# Varying a nanobody against endoribonuclease YbeY

The target was endoribonuclease YbeY from Betaproteobacteria.

Target sequence: MNPELSLSVQYGVAEPRLPRWRLRRWAQRALDGAARDGLAECARAELSLRLVGQAEGRRLNHAYRERDYATNVLTFEYGTDPLGTARGDIVICVPVLAREAREQGKTLLDHAAHLTVHGVLHALGYDHIKARDARRMEALETAILTGMRIADPYA

Starting nanobody, numbered sequentially along the chain: ELQLVESGGGLVQAGGSLTVSCAASGSSLRLYNVGWSRQAPGKERELVAEIQEFGSIYYADTVKGRFTISRDNAKNTLYLQMNSLKPEDTAMYYCAASLGRIRGGRLPTYWGQGTQVTVSG

Computed backbone of the complex, before any changes:
Amino acid sequence: MNPELSLSVQYGVAEPRLPRWRLRRWAQRALDGAARDGLAECARAELSLRLVGQAEGRRLNHAYRERDYATNVLTFEYGTDPLGTARGDIVICVPVLAREAREQGKTLLDHAAHLTVHGVLHALGYDHIKARDARRMEALETAILTGMRIADPYA
Amino acid sequence: ELQLVESGGGLVQAGGSLTVSCAASGSSLRLYNVGWSRQAPGKERELVAEIQEFGSIYYADTVKGRFTISRDNAKNTLYLQMNSLKPEDTAMYYCAASLGRIRGGRLPTYWGQGTQVTVSG
């Protein structure tokens, strides 16, 4: 049984290529993959995803990471409550996303899918502090993305 | 746990070049925001350069055009190539890695021990 996803999408900047339905699809696939992996024991995930511009992305990264530049993705993990609801916030900086896609020879959509999946897994508590956890997270990300016909981002 | 060990520091003449390295173990660097910070005597630590986990690169204005950060994923090693060195680049250089994830209001940052770079002249 797949966990339920409640996703709130907030647009701090307009990006027509990333409509709410597309972001929700990617987030649902990530949640389903995490459930199949057995590391996410939540019955529900209540997540937010905010798309931001350069200035807001810089401000948030400075406030929460003490880095005075806009980063690609910030995640906030709030844990899973006793009723099985995992909560988190994800912030993606669209100009950084677009620059990274261009620099890496990826389409914007493929890179956005990767950042969304990555952000969801982090919001659910996945971590790559140890080598074992890093390989497990990479394998999961790859399986989710290739299941959507998106190339392995770690090749 | 991620471990970071810097090397390659030393004494160099103004106008010269030096590469410092940071060998990582315990986890893959490509999964972190990884970078170099430096601290000169009597000054605050400052971020010099950073590679985000998906490849975007930041440089401080004071080093842009002179320094190049790079990462070798196969060797799990981060590099800083420093060219056209100036006496004001003299500092202890630290390798640092952090996640883009905030848990309980904290950002876990892993630091190396530092390697000294001294630019004479």

Every structure and binding outcome here came from prediction, with nothing measured in the lab.

## Round 1: L31Y and Q52I

Pairing L31Y in CDR1 with Q52I in CDR2 raised predicted affinity over the starting design. Y31 kept leucine's contacts with the target's H128, A134 and E138 and added a hydrogen bond to E138. I52 still rested against the target's Y69 and T71, but without glutamine's hydrogen bond to T71. The new bond at position 31 may have helped, though this round could not separate the mutations. Both were carried forward.

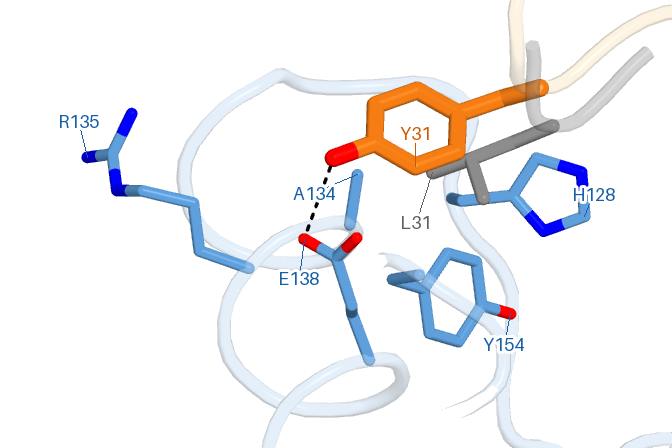
L31Y, with the old side chain in gray, the new one in orange and target residues including H128, A134 and E138 in blue. Throughout, dashed lines are the polar contacts of just the one model drawn; the text goes by what most predictions agree on, which may be fewer bonds.

## Round 2: E50F and G55K

The CDR2 mutations E50F and G55K came out far behind the best design so far in the prediction. E50 had formed salt bridges with the target's R65 and R67 and a hydrogen bond to Y69, while G55 had only grazed the target's E100 and Q104. The variant could not be placed reliably, so its contacts were unknown. Removing an acid beside the arginines was a plausible cause, as was crowding from the lysine.

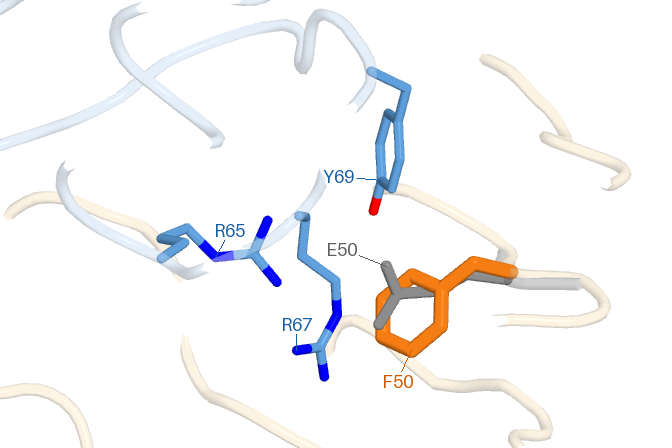
E50F laid onto the earlier design's pose, beside target residues R65, R67 and Y69.

## Round 3: Y32F

Y32F in CDR1 came out ahead in the prediction and was kept. Tyrosine had hydrogen-bonded to the backbone of the target's I129, whereas phenylalanine lay against that residue. A nonpolar ring apparently suited the neighboring isoleucine better.

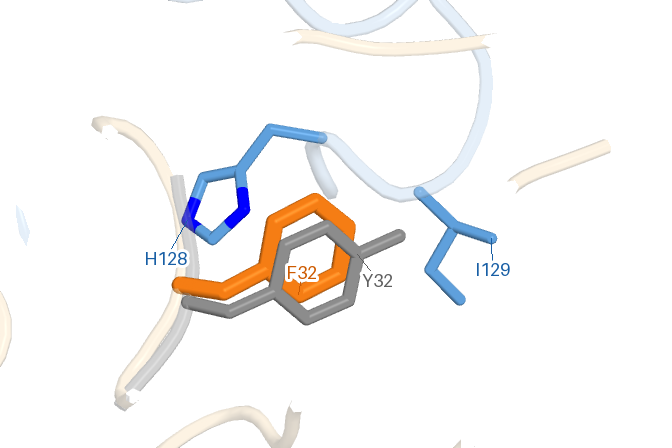
Y32F beside target residues H128 and I129.

## Round 4: Y31I

Predicted affinity was lower with Y31I. Of tyrosine's partners on the target, isoleucine retained A134 but lost H128 and E138. Other contacts went too, including the hydrogen bond from the binder's E53 to the target's H128. The short, branched side chain probably could not span the gap between the target's loop and helix.

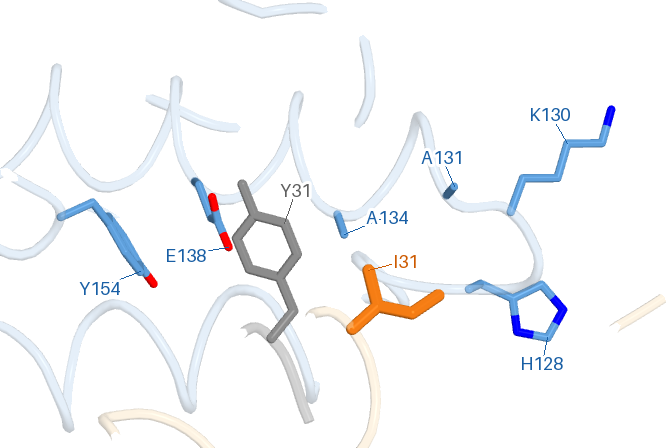
Y31I with target residues H128, A131, A134 and E138.

## Round 5: R101V

R101V in CDR3 gave higher predicted affinity and joined the best design so far. Arginine had formed salt bridges with the target's E77 and D127. Valine gave these up, stayed against the target's H122 and also met T75. Meanwhile, the binder's R103 picked up a salt bridge to D127, which may have made the charge at position 101 dispensable.

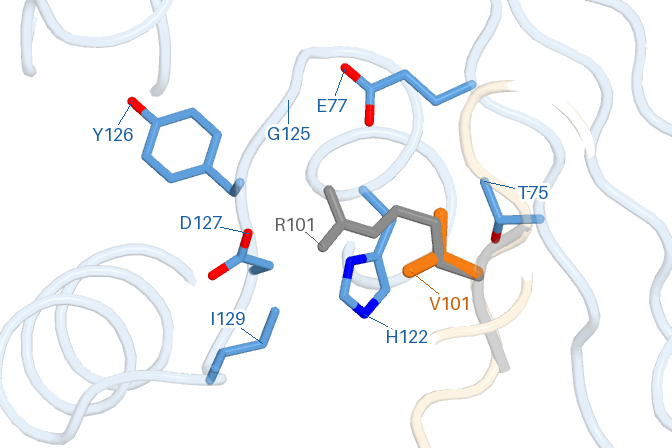
R101V among target residues T75, E77, H122 and D127.

## Round 6: E50Y and L107E

With E50Y in CDR2 and L107E in CDR3, predicted affinity was much lower. Y50 only brushed the target's R67 and Y69, losing glutamate's salt bridges and hydrogen bond. E107 kept leucine's contact with the target's R65 and formed its own salt bridges to R65 and R67. These did not rescue the pair, suggesting that the acid's location mattered, although neither mutation was tested alone.

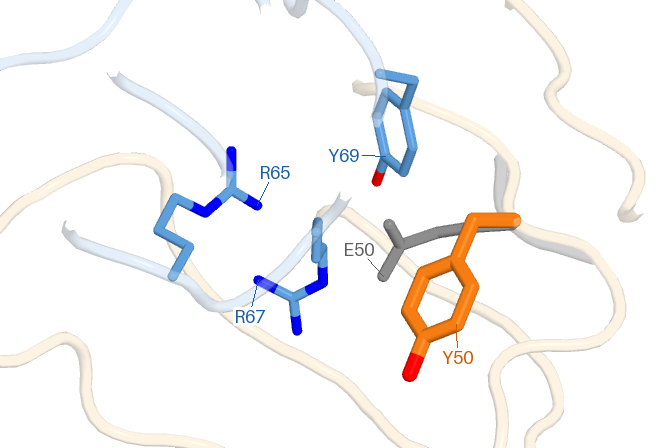
E50Y facing target residues R65, R67 and Y69.

## Round 7: L99S

L99S in CDR3 left predicted affinity about the same, and leucine stayed. Serine preserved the backbone hydrogen bond to the target's R65 but lost leucine's contacts with H128 and I129. Those side-chain contacts seemed to contribute little on balance.

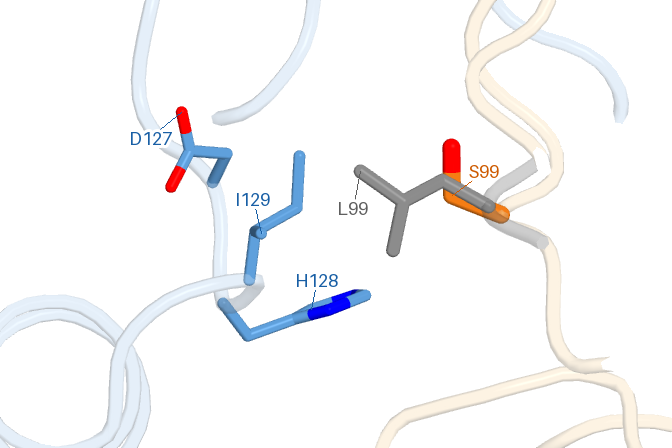
L99S near target residues D127, H128 and I129.

## Round 8: F54L

F54L in CDR2 came out roughly level in the prediction and was not adopted. Like phenylalanine, leucine nestled among the target's H114, L115, H118 and Y154, with its backbone hydrogen-bonded to Q104. In this setting, a sizeable hydrophobic side chain appeared sufficient, with or without a ring.

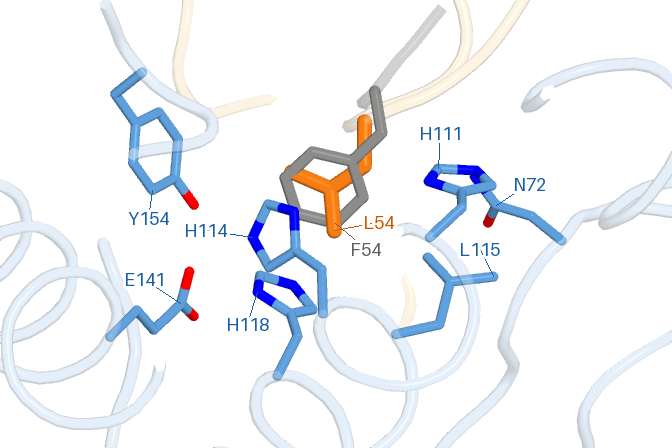
F54L among target residues H114, L115, H118 and Y154.

## Round 9: F54Y

F54Y lowered predicted affinity. Tyrosine gained a hydrogen bond to the target's Y154 but lost phenylalanine's contact with L115. Burying a hydroxyl means stripping water from it, and the new bond may not have repaid that cost.

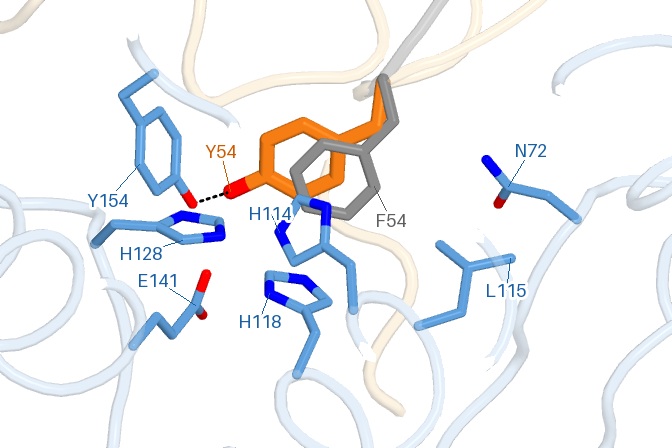
F54Y with target residues H114, L115, H118 and Y154.

## Round 10: F54Y and Y58F

Combining F54Y with Y58F, also in CDR2, put the variant behind the best design so far in the prediction. F58 leaned on the target's Y69 just as tyrosine had. This time Y54 kept contact with the target's L115 and hydrogen-bonded to H118 and Y154. Losing L115 therefore could not explain both F54Y results, and a poorly tolerated hydroxyl was the likelier common thread.

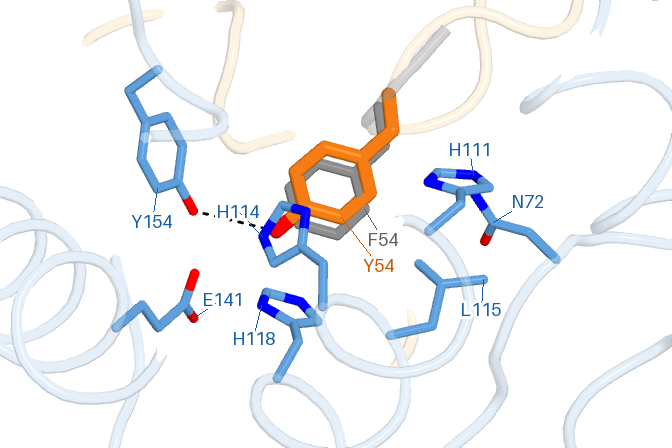
F54Y in the double mutant, beside target residues L115, H118 and Y154.

## Round 11: V101E

The prediction placed V101E behind the best design so far. Glutamate remained against the target's H122 but lost valine's contact with T75. It also brought a negative charge near the target's E77 and D127, so repulsion may explain why it fared poorly where neutral valine did well.

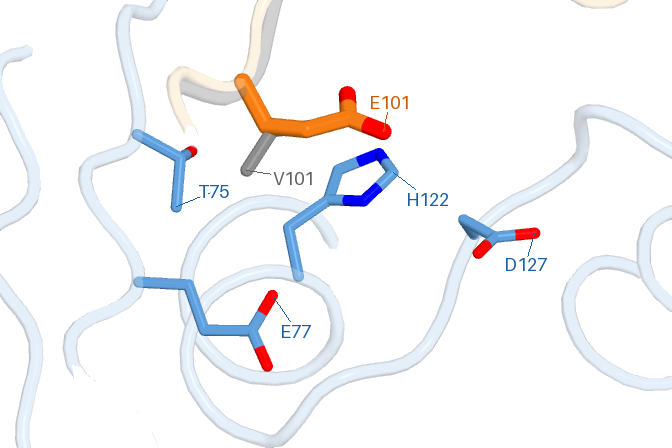
V101E near target residues T75, E77, H122 and D127.

## Round 12: S98R

S98R in CDR3 had lower predicted affinity. Serine had hydrogen-bonded to the target's R65. Arginine reached that residue's backbone, but set a positive charge close to both R65 and R67, and the binder's E50 lost its salt bridge to R65. Crowding like charges together probably outweighed the added contacts.

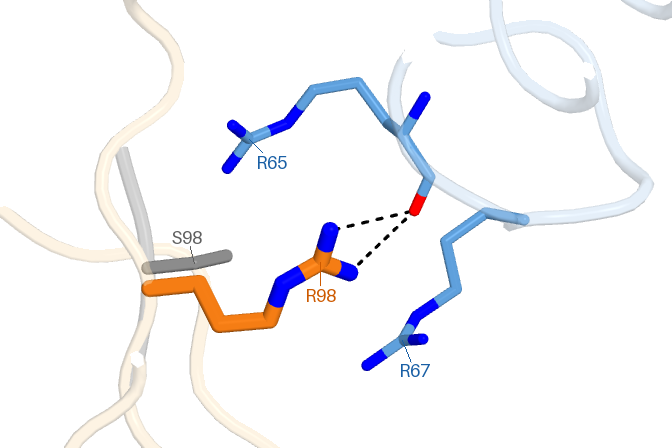
S98R beside target residues R65 and R67.

## Round 13: E53R

The CDR2 charge reversal E53R came out behind in the prediction. Arginine kept hydrogen bonds with the target's N72 and H128, lost the one to H118 and gained a salt bridge with E138. The contacts alone did not settle why this was a poor trade, though the bond to H118 may have been worth more.

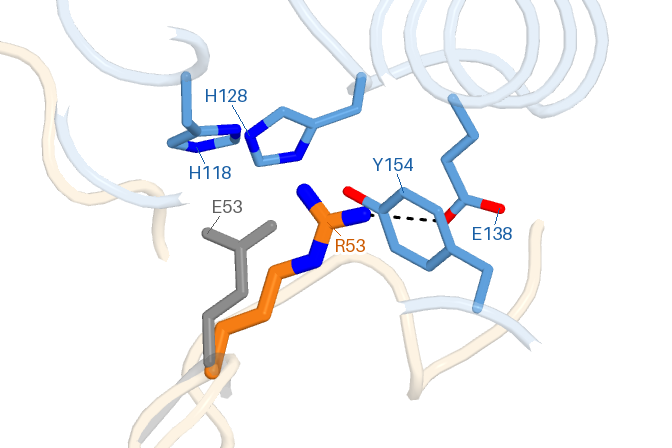
E53R with target residues H118, H128, E138 and Y154.

## Round 14: Y31F

Predicted affinity was essentially unchanged by Y31F, so tyrosine remained. Phenylalanine lost the hydrogen bond to the target's E138, but still covered H128, A134 and E138 and also reached A131. Taken with Y31I, this suggested that the ring mattered more than the hydroxyl.

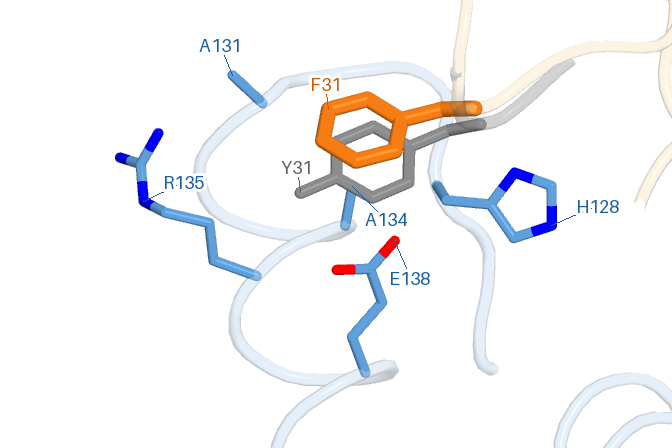
Y31F against target residues H128, A131, A134 and E138.

## Round 15: Y31W and S98D

Together, Y31W and S98D came out ahead in the prediction, and both were kept. Tryptophan maintained hydrogen bonds with the target's H128 and E138 while spreading along the helix to A131 and R135. Aspartate replaced serine's hydrogen bond with salt bridges to the target's R65 and R67. A broader ring and a complementary charge each made chemical sense, but their contributions could not be separated.

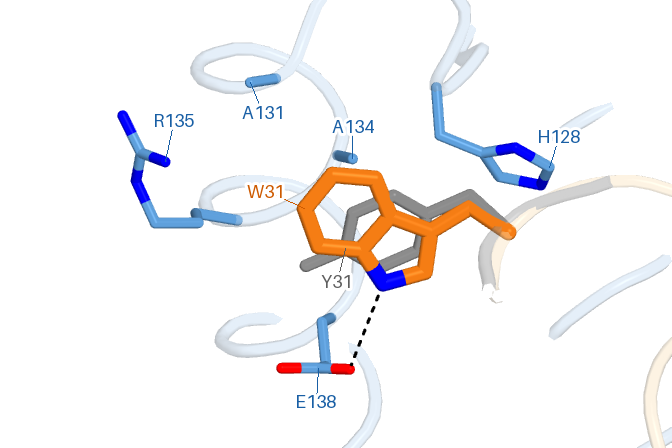
Y31W alongside target residues H128, A131, A134, R135 and E138.

## Round 16: I52S and F54L

Predicted affinity fell when I52S was paired with F54L. Isoleucine had rested on the target's Y69, whereas serine made only glancing contact with T71, N72 and E100. L54 held on to the target's Q104 and L115 but lost H114, H118 and Y154, and the binder's E53 lost its hydrogen bonds to the target's N72 and H128. Since F54L alone had been neutral in an earlier design, suspicion fell on I52S or the combination, perhaps through a loosening of CDR2.

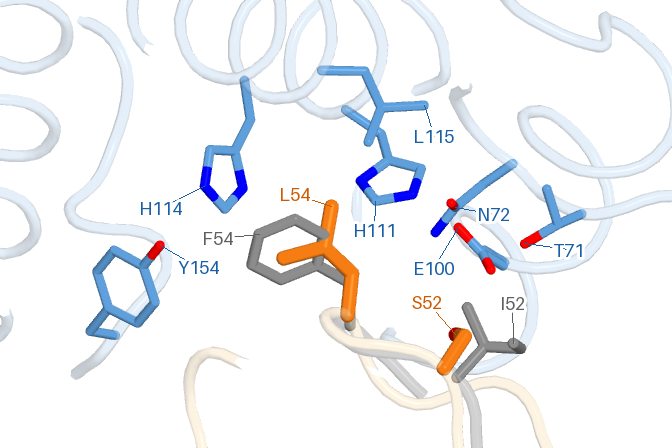
I52S and F54L with target residues T71, N72, E100, H114, L115 and Y154.

## Round 17: E53Y and I102S

A variant carrying E53Y in CDR2 and I102S in CDR3 finished behind in the prediction. Y53 lay against the target's H118 and hydrogen-bonded to Y154, but lacked glutamate's hydrogen bonds to H118 and H128. S102 preserved the backbone pairing with the target's T75 and E77 and the contact with F76, while losing Y64. The binder's W31 also lost much of its hold on the target's helix. Any of these losses could have contributed.

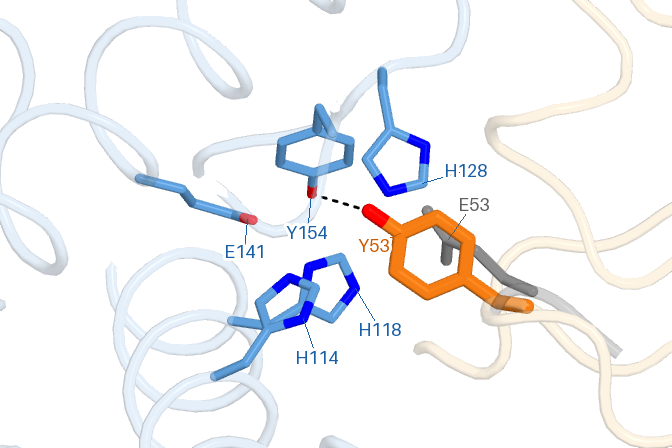
E53Y among target residues H114, H118, H128 and Y154.

## Round 18: S56W and R103Y

S56W in CDR2 and R103Y in CDR3 together lowered predicted affinity. Tryptophan stretched across the target's Y69, V96, R99 and E100, but gave up serine's hydrogen bond to E100. Y103 still touched the target's E77, without arginine's salt bridges to E77 and D127. The extra surface apparently did not offset the lost polar interactions, though either mutation could have been responsible.

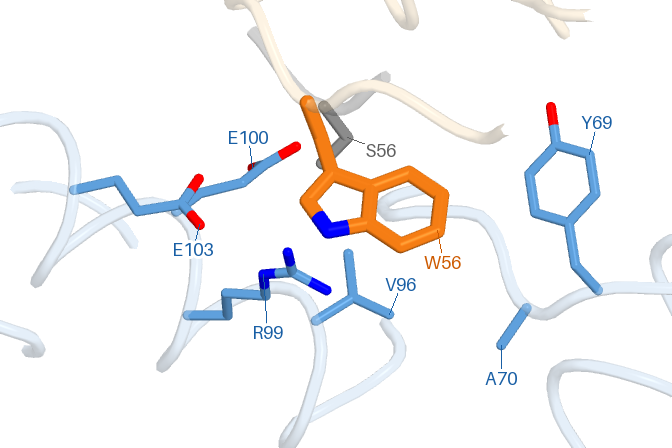
S56W beside target residues Y69, V96, R99 and E100.

## The final design: L31W, Y32F, Q52I, S98D and R101V

The best design overall was the one from round 15, with a predicted affinity far higher than that of the starting nanobody.

Final sequence: ELQLVESGGGLVQAGGSLTVSCAASGSSLRWFNVGWSRQAPGKERELVAEIIEFGSIYYADTVKGRFTISRDNAKNTLYLQMNSLKPEDTAMYYCAADLGVIRGGRLPTYWGQGTQVTVSG

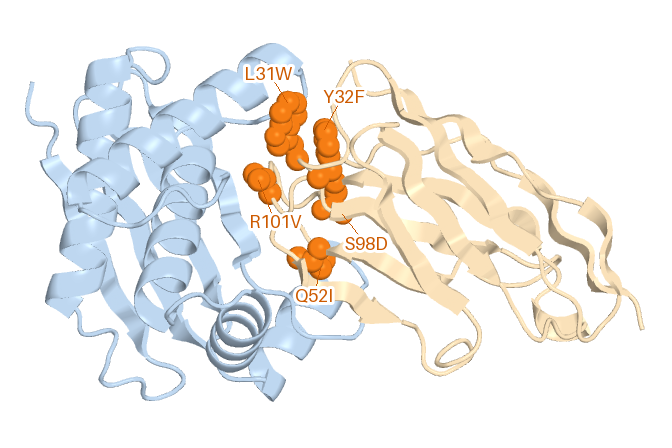
The whole final complex, with the target in pale blue, the binder in pale orange and the side chains that differ from the start as orange spheres.

## What YbeY wants from a binder

The predictions favored acidic side chains facing the target's R65 and R67, supplied by the binder's E50 and D98. Both variants that replaced E50 fell far behind, although each carried a second mutation. In CDR1, they favored an aromatic ring at position 31, between the target's H128 and the helix bearing A134, and phenylalanine at 32 against the target's I129.

In CDR2, the preferred arrangement was isoleucine at 52, glutamate at 53 bonded to the target's histidines, and a hydrophobic residue at 54, where leucine matched phenylalanine with I52 present. In CDR3, it was a compact, neutral valine at 101, followed by I102 along the target's strand and R103 facing the target's E77 and D127. Support for the binder's I52, S56, I102 and R103 came only from paired mutations, while position 99 tolerated serine.

On the binder, the predictions argued against arginine at 53 or 98, glutamate at 101, isoleucine at 31 and tyrosine at 54. Several variants gained a hydrogen bond or salt bridge and still came out behind, so a new contact was best judged against what it displaced and the chemistry around it.